# A nanobody interface with cytosolic glycoprotein FP21

The target was cytosolic glycoprotein FP21: MSTIKLESADEKVFEVERDIACMAVTIKNMLEDIGETDTAIPLPNVTSNILEKVLEYCKHHKEHPTPQQDEKKDEKRLDDIPPWDREFCKVDQPTLFELILAANYLDIKPLLDVTCKTVANMIRGKTPEEIRKIFNIKNDFTPEEEEQIRKENEWCEDKGN

The starting binder was a nanobody: EVKLVESGGGLVQPGGSLRLSCAASGRNISLLATGWYRQTPGKQRDLVAGIFSNGITVYGDSVKGRFTISRDNTKNTVYLQMNSLKPEDTAVYYCAALDLNQPRNGVTFYWGQGTQVTVSS

Predicted complex (target, then binder):
């Protein structure tokens, strides 16, 4: 059993079984490009707290193999989330969004799928105003941009971008 | 930073079809979801359809089975195929997108300018 080293954006090193790490296609491709190495593979877009969660997901699914990738791809049942995965996604919203970004960057399709389903369930049947409240959407906007969005009654700030 | 441009609206008879397009452009695009809302005068914008980065789709109840959302990642374009159109589908259809560039500070909504769809005999 071989392990590899991953380095998070905040420079923490994780020693991970190769099979678990390669559930991330991005890491698998990096390993194929550089070959066997003792040097930590940098993941500059993933912080250590998010990488911990990602590795927890990958380890669980390695140790409890289920055919989740055979789920009904042409039937997007938003309630069809395995029980463990549903509990895994009970995290605060910033963490959930970071997991989506990490799953996309690392190309971990099952993780991307379950996290996206979680977000979709939160917004199904909601108006843009309700979605903005649920996700606290306002931050890097200037006061003028936020006021423009509010005046547009649920609209984005497409004012001369 | 992301610009959304809709096209494909117009006048159509009941039972007819239209295909809307929403092309996204701008700097490094990292969209969680892209979709369509529609608005009639005096009402709030209602969800029509959305598609997530993993391909998951969602639909408003009134359009399920008649509308299909799809995405062409090579063109950064999302399509809404609208079949079996009814007069109550008459609205301005807005493309909307959720951008994940800064999830810790919240995500950003982007909106297109809208395209009119009119279903009338």
């Amino acid at each position: 059993m071989s392990t590899i080293k991953l380095e998070s954006a905040d420079e923490k090193v994780f020693e991970v079984e190769r099979d678990i790490a390669c559930m991330a296609v991005t890491i698998k491709n990096m390993l194929e490009d550089i070959g066997e190495t003792d040097t930590a593979i940098p993941l500059p877009n993933v912080t250590s707290n998010i990488l911990e969660k990602v590795l927890e997901y990958c380890k669980h699914h390695k140790e409890h193999p289920t055919p989740q990738q055979d789920e009904k791809k042409d039937e997007k049942r938003l309630d069809d989330i395995p029980p463990w995965d549903r509990e895994f996604c009970k995290v605060d919203q910033p963490t959930l969004f970071e997991l989506i970004l990490a799953a996309n960057y690392l190309d971990i399709k099952p993780l991307l799928d379950v996290t996206c389903k979680t977000v979709a369930n939160m917004i199904r049947g909601k108006t843009p105003e309700e979605i903005r409240k649920i996700f606290n959407i306002k931050n890097d906007f200037t006061p003028e941009e936020e006021e423009q969005i509010r005046k547009e009654n649920e609209w984005c700030e497409d004012k001369g971008n | 930073e992301v610009k959304l441009v809709e096209s494909g609206g117009g006048l159509v008879q009941p039972g007819g079809s239209l295909r809307l397009s929403c092309a996204a452009s701008g700097r490094n695009i990292s969209l969680l979801a892209t979709g369509w809302y529609r608005q009639t005068p005096g009402k709030q914008r209602d969800l029509v359809a959305g598609i997530f980065s993993n391909g998951i789709t969602v639909y408003g109840d009134s359009v399920k089975g008649r509308f299909t959302i799809s995405r062409d990642n090579t063109k950064n374009t999302v399509y809404l195929q609208m079949n079996s159109l009814k007069p109550e589908d008459t609205a301005v259809y807005y493309c909307a997108a959720l951008d994940l560039n800064q999830p810790r500070n919240g995500v950003t909504f982007y909106w297109g300018q809208g395209t009119q769809v009119t279903v009338s005999s």

The site was largely helical and hydrophobic. Of the binder's three recognition loops, CDR1 touched target Ile100, CDR2 lay along the helix spanning Leu112 to Ile123, and CDR3 covered the surface around Phe97 and Ile137, while the framework rested on target Pro128. Numbering is sequential along each chain and follows no antibody scheme.

All structures and effects described here were predicted and assessed at the interface by computation, not measured. Each mutant was built on, and compared with, the best sequence so far, called the working design. All changes were to the binder.

## CDR2 and the helix beneath it

Phe52→Pro + Gly55→Pro replaced a ring lying against target Val119, Ala120 and Ile123, and a glycine with no stable contact. The calculation strongly disfavored this mutant. No reliable binding arrangement emerged, perhaps because the ring was lost and the prolines constrained the loop.

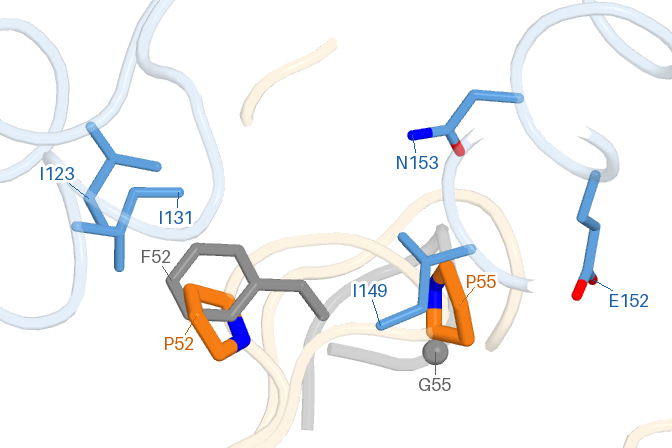
Phe52→Pro + Gly55→Pro with target Ile123 and Ile131, showing old side chains in gray, new ones in orange and target residues in blue. In every panel, a dashed line is a polar contact in that particular model; only those that persist from model to model count as bonds in the text.

In Asn54→Pro + Val107→Ala + Phe109→Pro + Tyr110→Trp, the asparagine had hydrogen-bonded to target Asp113, the valine and phenylalanine had shared target Ile137, and the tyrosine had no consistent partner. Predicted binding was much weaker. The binder could not be placed with confidence, plausibly because two contacting loops were disturbed together.

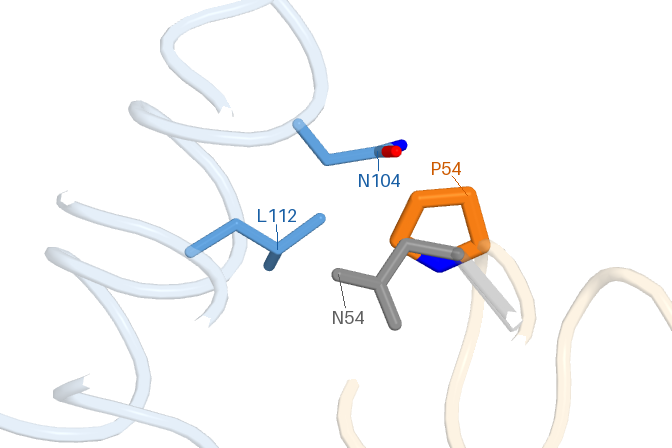
Asn54→Pro with target Asn104 and Leu112.

Val58→Ile + Tyr110→His altered a valine that grazed target Leu78, along with the same unengaged tyrosine. Predicted binding improved, and this became the working design. Ile58 reached target Ile123 and Arg124, while His110 stayed out of steady contact. The added methyl group may have improved packing, although neither change was tested alone.

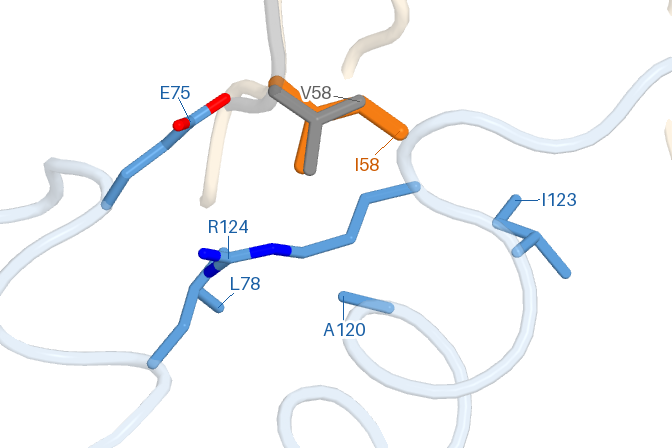
Val58→Ile with target Leu78, Ile123 and Arg124.

Ile56→Thr + Gln102→Pro replaced an isoleucine resting on target Leu78 and Lys117, and a glutamine without lasting contacts. The pair was computed to be favorable and was kept. Thr56 retained only Leu78 and Pro102 found no partner, but binder Leu32, Gln44 and Phe52 gained target Phe97, Thr127 and Cys116, respectively. The benefit may therefore have been indirect.

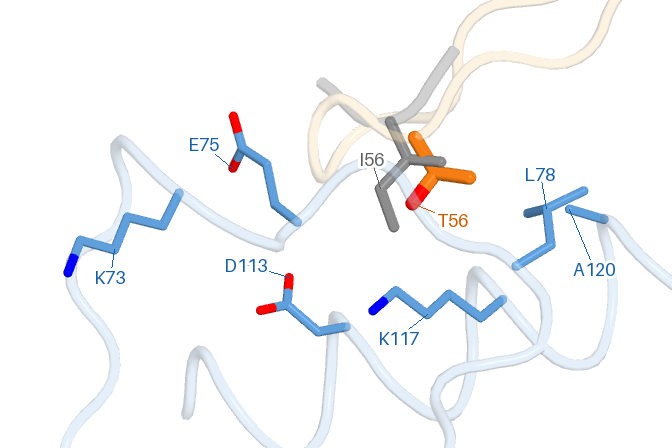
Ile56→Thr with target Leu78 and Lys117.

Ser53→His + Ile58→Leu exchanged a serine that skimmed target Leu112 and Cys116, and the isoleucine touching target Leu78, Ile123 and Arg124. The modelled interaction got weaker. His53 reached target Ile100 and Leu58 traded Leu78 for target Glu75, but the binder shifted and its Leu32 lost target Phe97, Ile100 and Val119. The histidine ring may have competed with Leu32 for space.

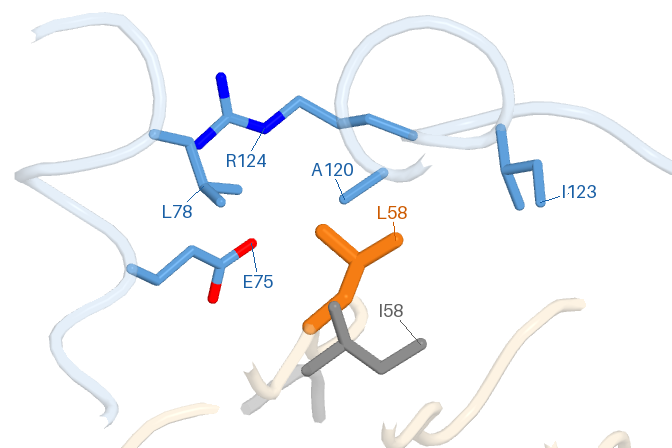
Ile58→Leu with target Glu75, Ile123 and Arg124.

Phe52→Leu + Asn54→Ser changed the ring spanning target Cys116, Val119, Ala120 and Ile123, and the hydrogen-bond partner of target Asp113. Predicted binding was greatly reduced. Leu52 fell short of Ile123, the hydrogen bond disappeared, and the binder moved, again losing its Leu32 contacts. Leucine probably covered too little of the helix to replace a flat ring.

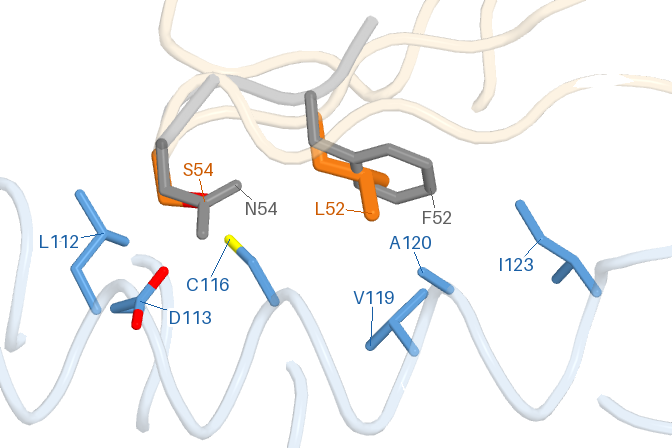
Phe52→Leu + Asn54→Ser with target Asp113, Cys116 and Ile123.

Phe52→Ile + Ser53→Phe + Leu98→Gly + Pro103→Leu replaced that ring, the lightly engaged serine, a leucine brushing target Ile123 and Ile137, and a proline without stable contacts. This mutant was strongly disfavored by the calculation. Ile52 missed Ile123, Gly98 made no steady contact, and Leu103 only grazed the target. Phe53 took up target Phe97 and Ile100 as binder Leu32 lost them, again suggesting displacement by a ring at position 53.

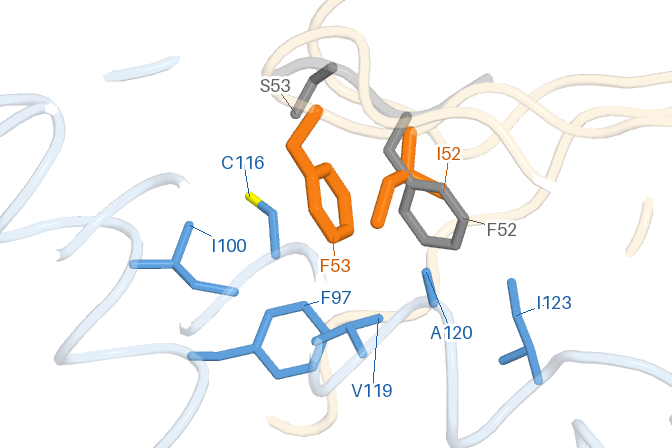
Phe52→Ile + Ser53→Phe with target Phe97, Ile100 and Ile123.

## The hydrophobic surface around target Phe97, Ile123 and Ile137

Leu98→Tyr + Thr108→Val altered two residues in marginal contact with target Ile137. The modelled interaction became far weaker. No dependable complex was obtained, so contacts could not explain the result.

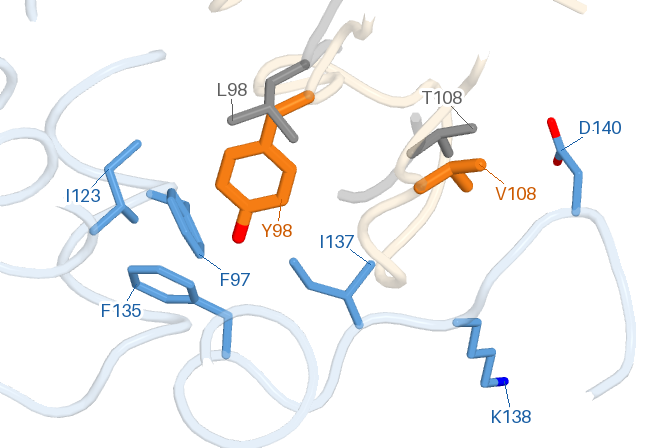
Leu98→Tyr + Thr108→Val with target Ile123, Phe135 and Ile137.

Ala33→Phe + Asn54→Ser changed an alanine with no regular partner and the asparagine bonded to target Asp113. The calculation favored this mutant, which became the working design. Phe33 settled against target Ile123, while Ser54 touched target Leu112, Asp113 and Cys116 without the hydrogen bond. The ring plausibly filled unused hydrophobic space, and the bond appeared dispensable in this setting.

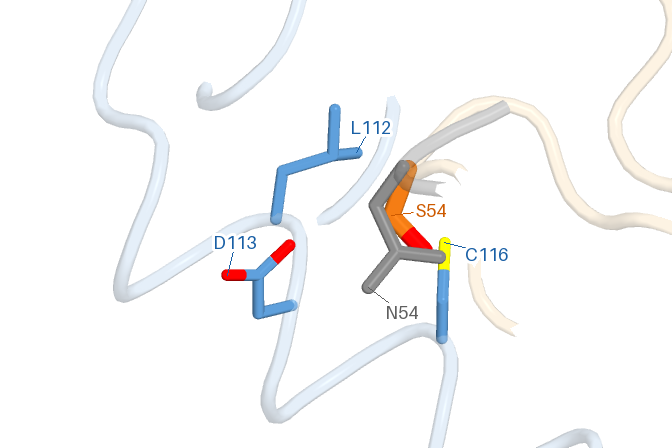
Asn54→Ser with target Leu112, Asp113 and Cys116.

In Ser53→Phe + Ser54→Glu + Ile58→Val + Leu100→Arg, the serines had faced target Leu112 and Cys116, the isoleucine target Ile123 and Arg124, and the leucine target Phe97, Ile100 and Leu101. The combination was computed to be highly unfavorable. Its placement was uncertain, but glutamate near target Asp113 could be repelled, and burying arginine in a nonpolar patch is usually costly.

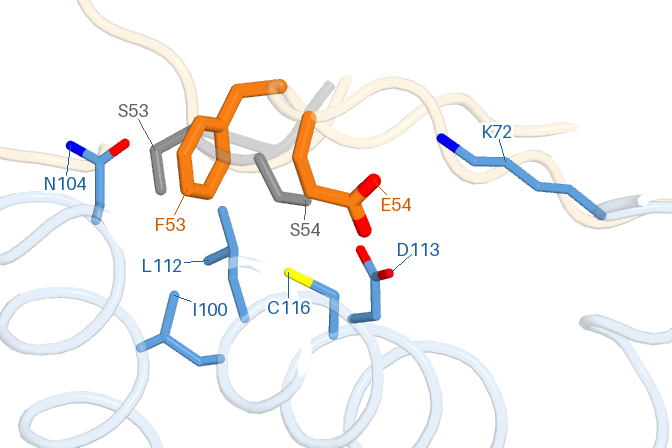
Ser53→Phe + Ser54→Glu with target Ile100, Leu112 and Asp113.

Ser53→Tyr + Ser54→Met + Leu100→Thr + Phe109→Asn revisited three of those positions and replaced a ring contacting target Pro128, Ile131, Arg132, Ile137 and Asp140. Predicted binding fell sharply. No convincing arrangement remained, possibly because two hydrophobic CDR3 anchors had become smaller and polar.

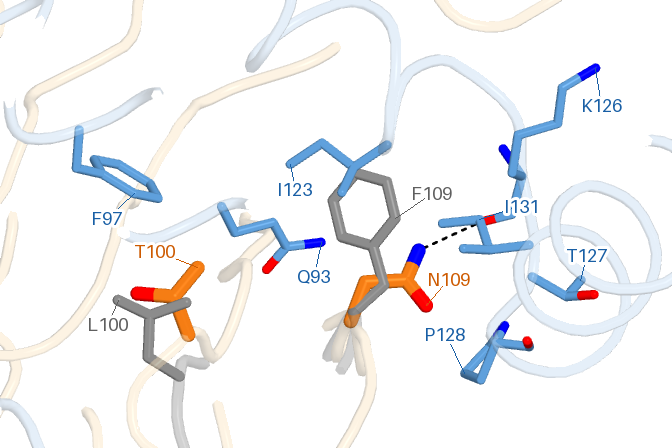
Leu100→Thr + Phe109→Asn with target Phe97, Pro128 and Ile131.

Phe33→Leu + Leu98→Val shortened the residue lying on target Ile123 and one loosely touching target Ile123, Phe135 and Ile137. The calculation heavily disfavored the pair. Val98 engaged Phe135, but Leu33 scarcely reached Ile123, and the binder slid, losing contacts at its positions 54, 58 and 100. The larger side chains may have kept it seated.

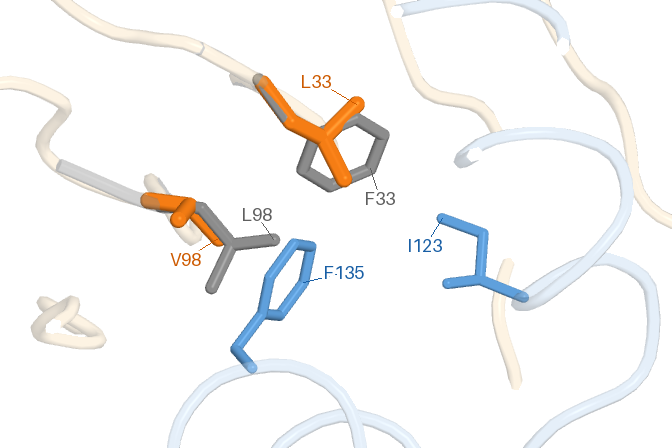
Phe33→Leu + Leu98→Val with target Ile123 and Phe135.

Leu32→Ile + Leu98→Asp changed the leucine against target Phe97 and Ile100, together with the same loosely packed CDR3 residue. Predicted binding was far weaker. The binder adopted a different orientation, with Ile32 disengaged and Asp98 near the like charge of target Asp33. A carboxylate was probably ill suited to the original nonpolar surroundings.

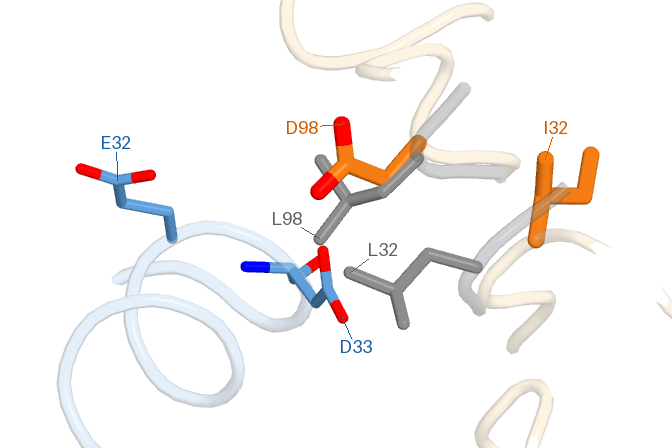
Leu32→Ile + Leu98→Asp with target Glu32 and Asp33.

Phe52→Trp + Ser54→Phe + Val107→Lys + Phe109→Tyr enlarged two residues sharing target Cys116 and two sharing target Ile137. The modelled interaction weakened greatly, leaving no trustworthy structure. Crowding, or a lysine charge beside target Phe97, could have contributed.

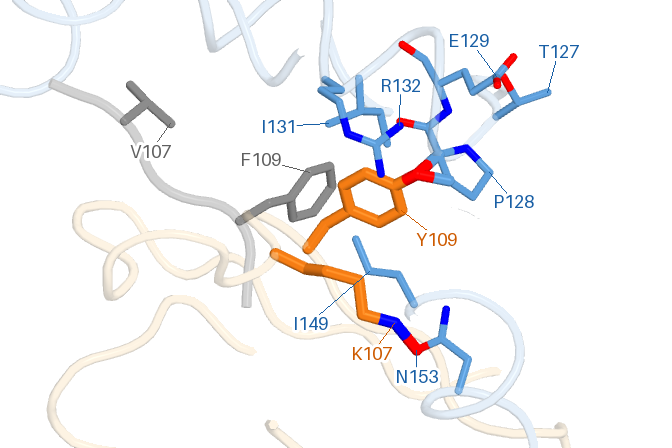
Val107→Lys + Phe109→Tyr with target Pro128, Ile131 and Arg132.

Phe33→Asp + Pro102→Asn replaced the ring on target Ile123 and a proline lacking steady contacts. This was computed to be very unfavorable. The binder's position was unresolved, most plausibly because a charged group now faced a hydrophobic surface.

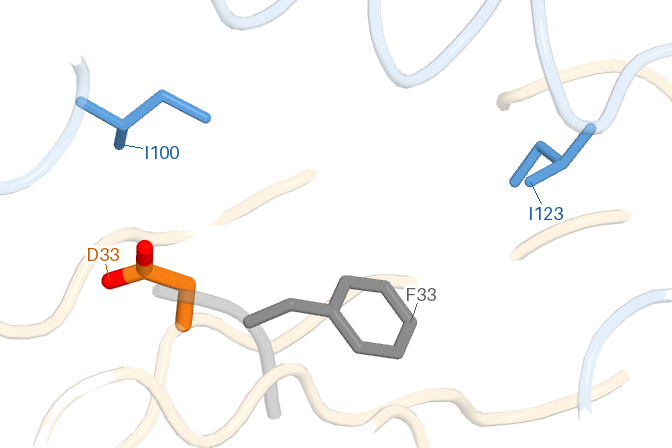
Phe33→Asp with target Ile100 and Ile123.

## The loops at the rim of the site

Asn28→Gly + Ser53→Leu + Pro103→Gly + Asn105→Gly changed the serine skimming target Leu112 and Cys116, and three residues without stable partners. Predicted binding was stronger, and the changes were retained. Leu53 lay against target Asn104 and Leu112, the backbones of Gly103 and Gly105 hydrogen-bonded to target Glu98, and binder Val107 gained target Phe135. Gly28 remained unengaged. Glycine may have let CDR3 curve around the carboxylate, and replacing proline freed a backbone NH, but the separate contributions were not isolated.

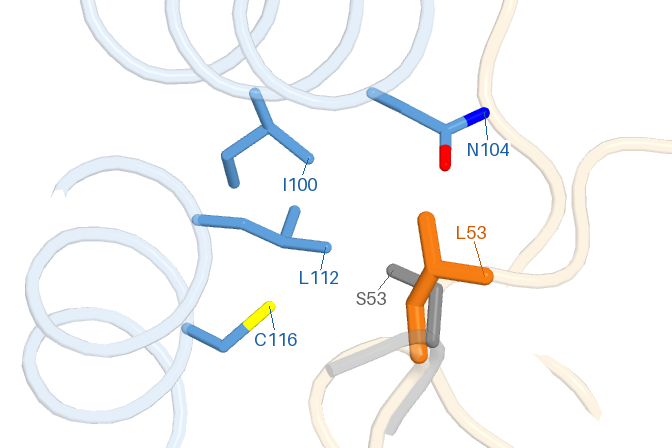
Ser53→Leu with target Asn104, Leu112 and Cys116.

## The interface as a whole

That mutant was the best overall, with predicted binding far stronger than at the start: EVKLVESGGGLVQPGGSLRLSCAASGRGISLLFTGWYRQTPGKQRDLVAGIFLSGTTIYGDSVKGRFTISRDNTKNTVYLQMNSLKPEDTAVYYCAALDLNPGRGGVTFHWGQGTQVTVSS

It carried Asn28→Gly + Ala33→Phe + Ser53→Leu + Asn54→Ser + Ile56→Thr + Val58→Ile + Gln102→Pro + Pro103→Gly + Asn105→Gly + Tyr110→His. Its interface was confidently predicted, with framework Tyr37, Arg45 and Trp111 on target Pro128 and a salt bridge from Arg45 to target Glu145.

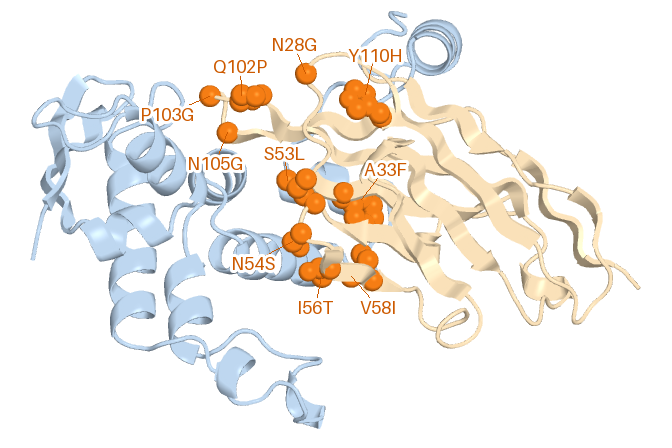
The final complex, with the target pale blue, the binder pale orange and side chains that differ from the start as orange spheres.

The predictions favored a closely fitted hydrophobic face. Binder Phe33, Phe52 and Ile58 converged on target Ile123, aliphatic Leu32 and Leu100 covered target Phe97 and Ile100, and Val107 and aromatic Phe109 met target Ile137. At the rim, they favored leucine at binder position 53, a small polar residue at 54, and a glycine-rich CDR3 turn offering its backbone to target Glu98.

They disfavored mutants with rings at binder position 53, replacements of Phe52 or Leu98, prolines at 52, 54, 55 or 109, or charges at 33, 54, 98, 100 or 107. Because every mutant combined several changes, these preferences are inferences from combinations.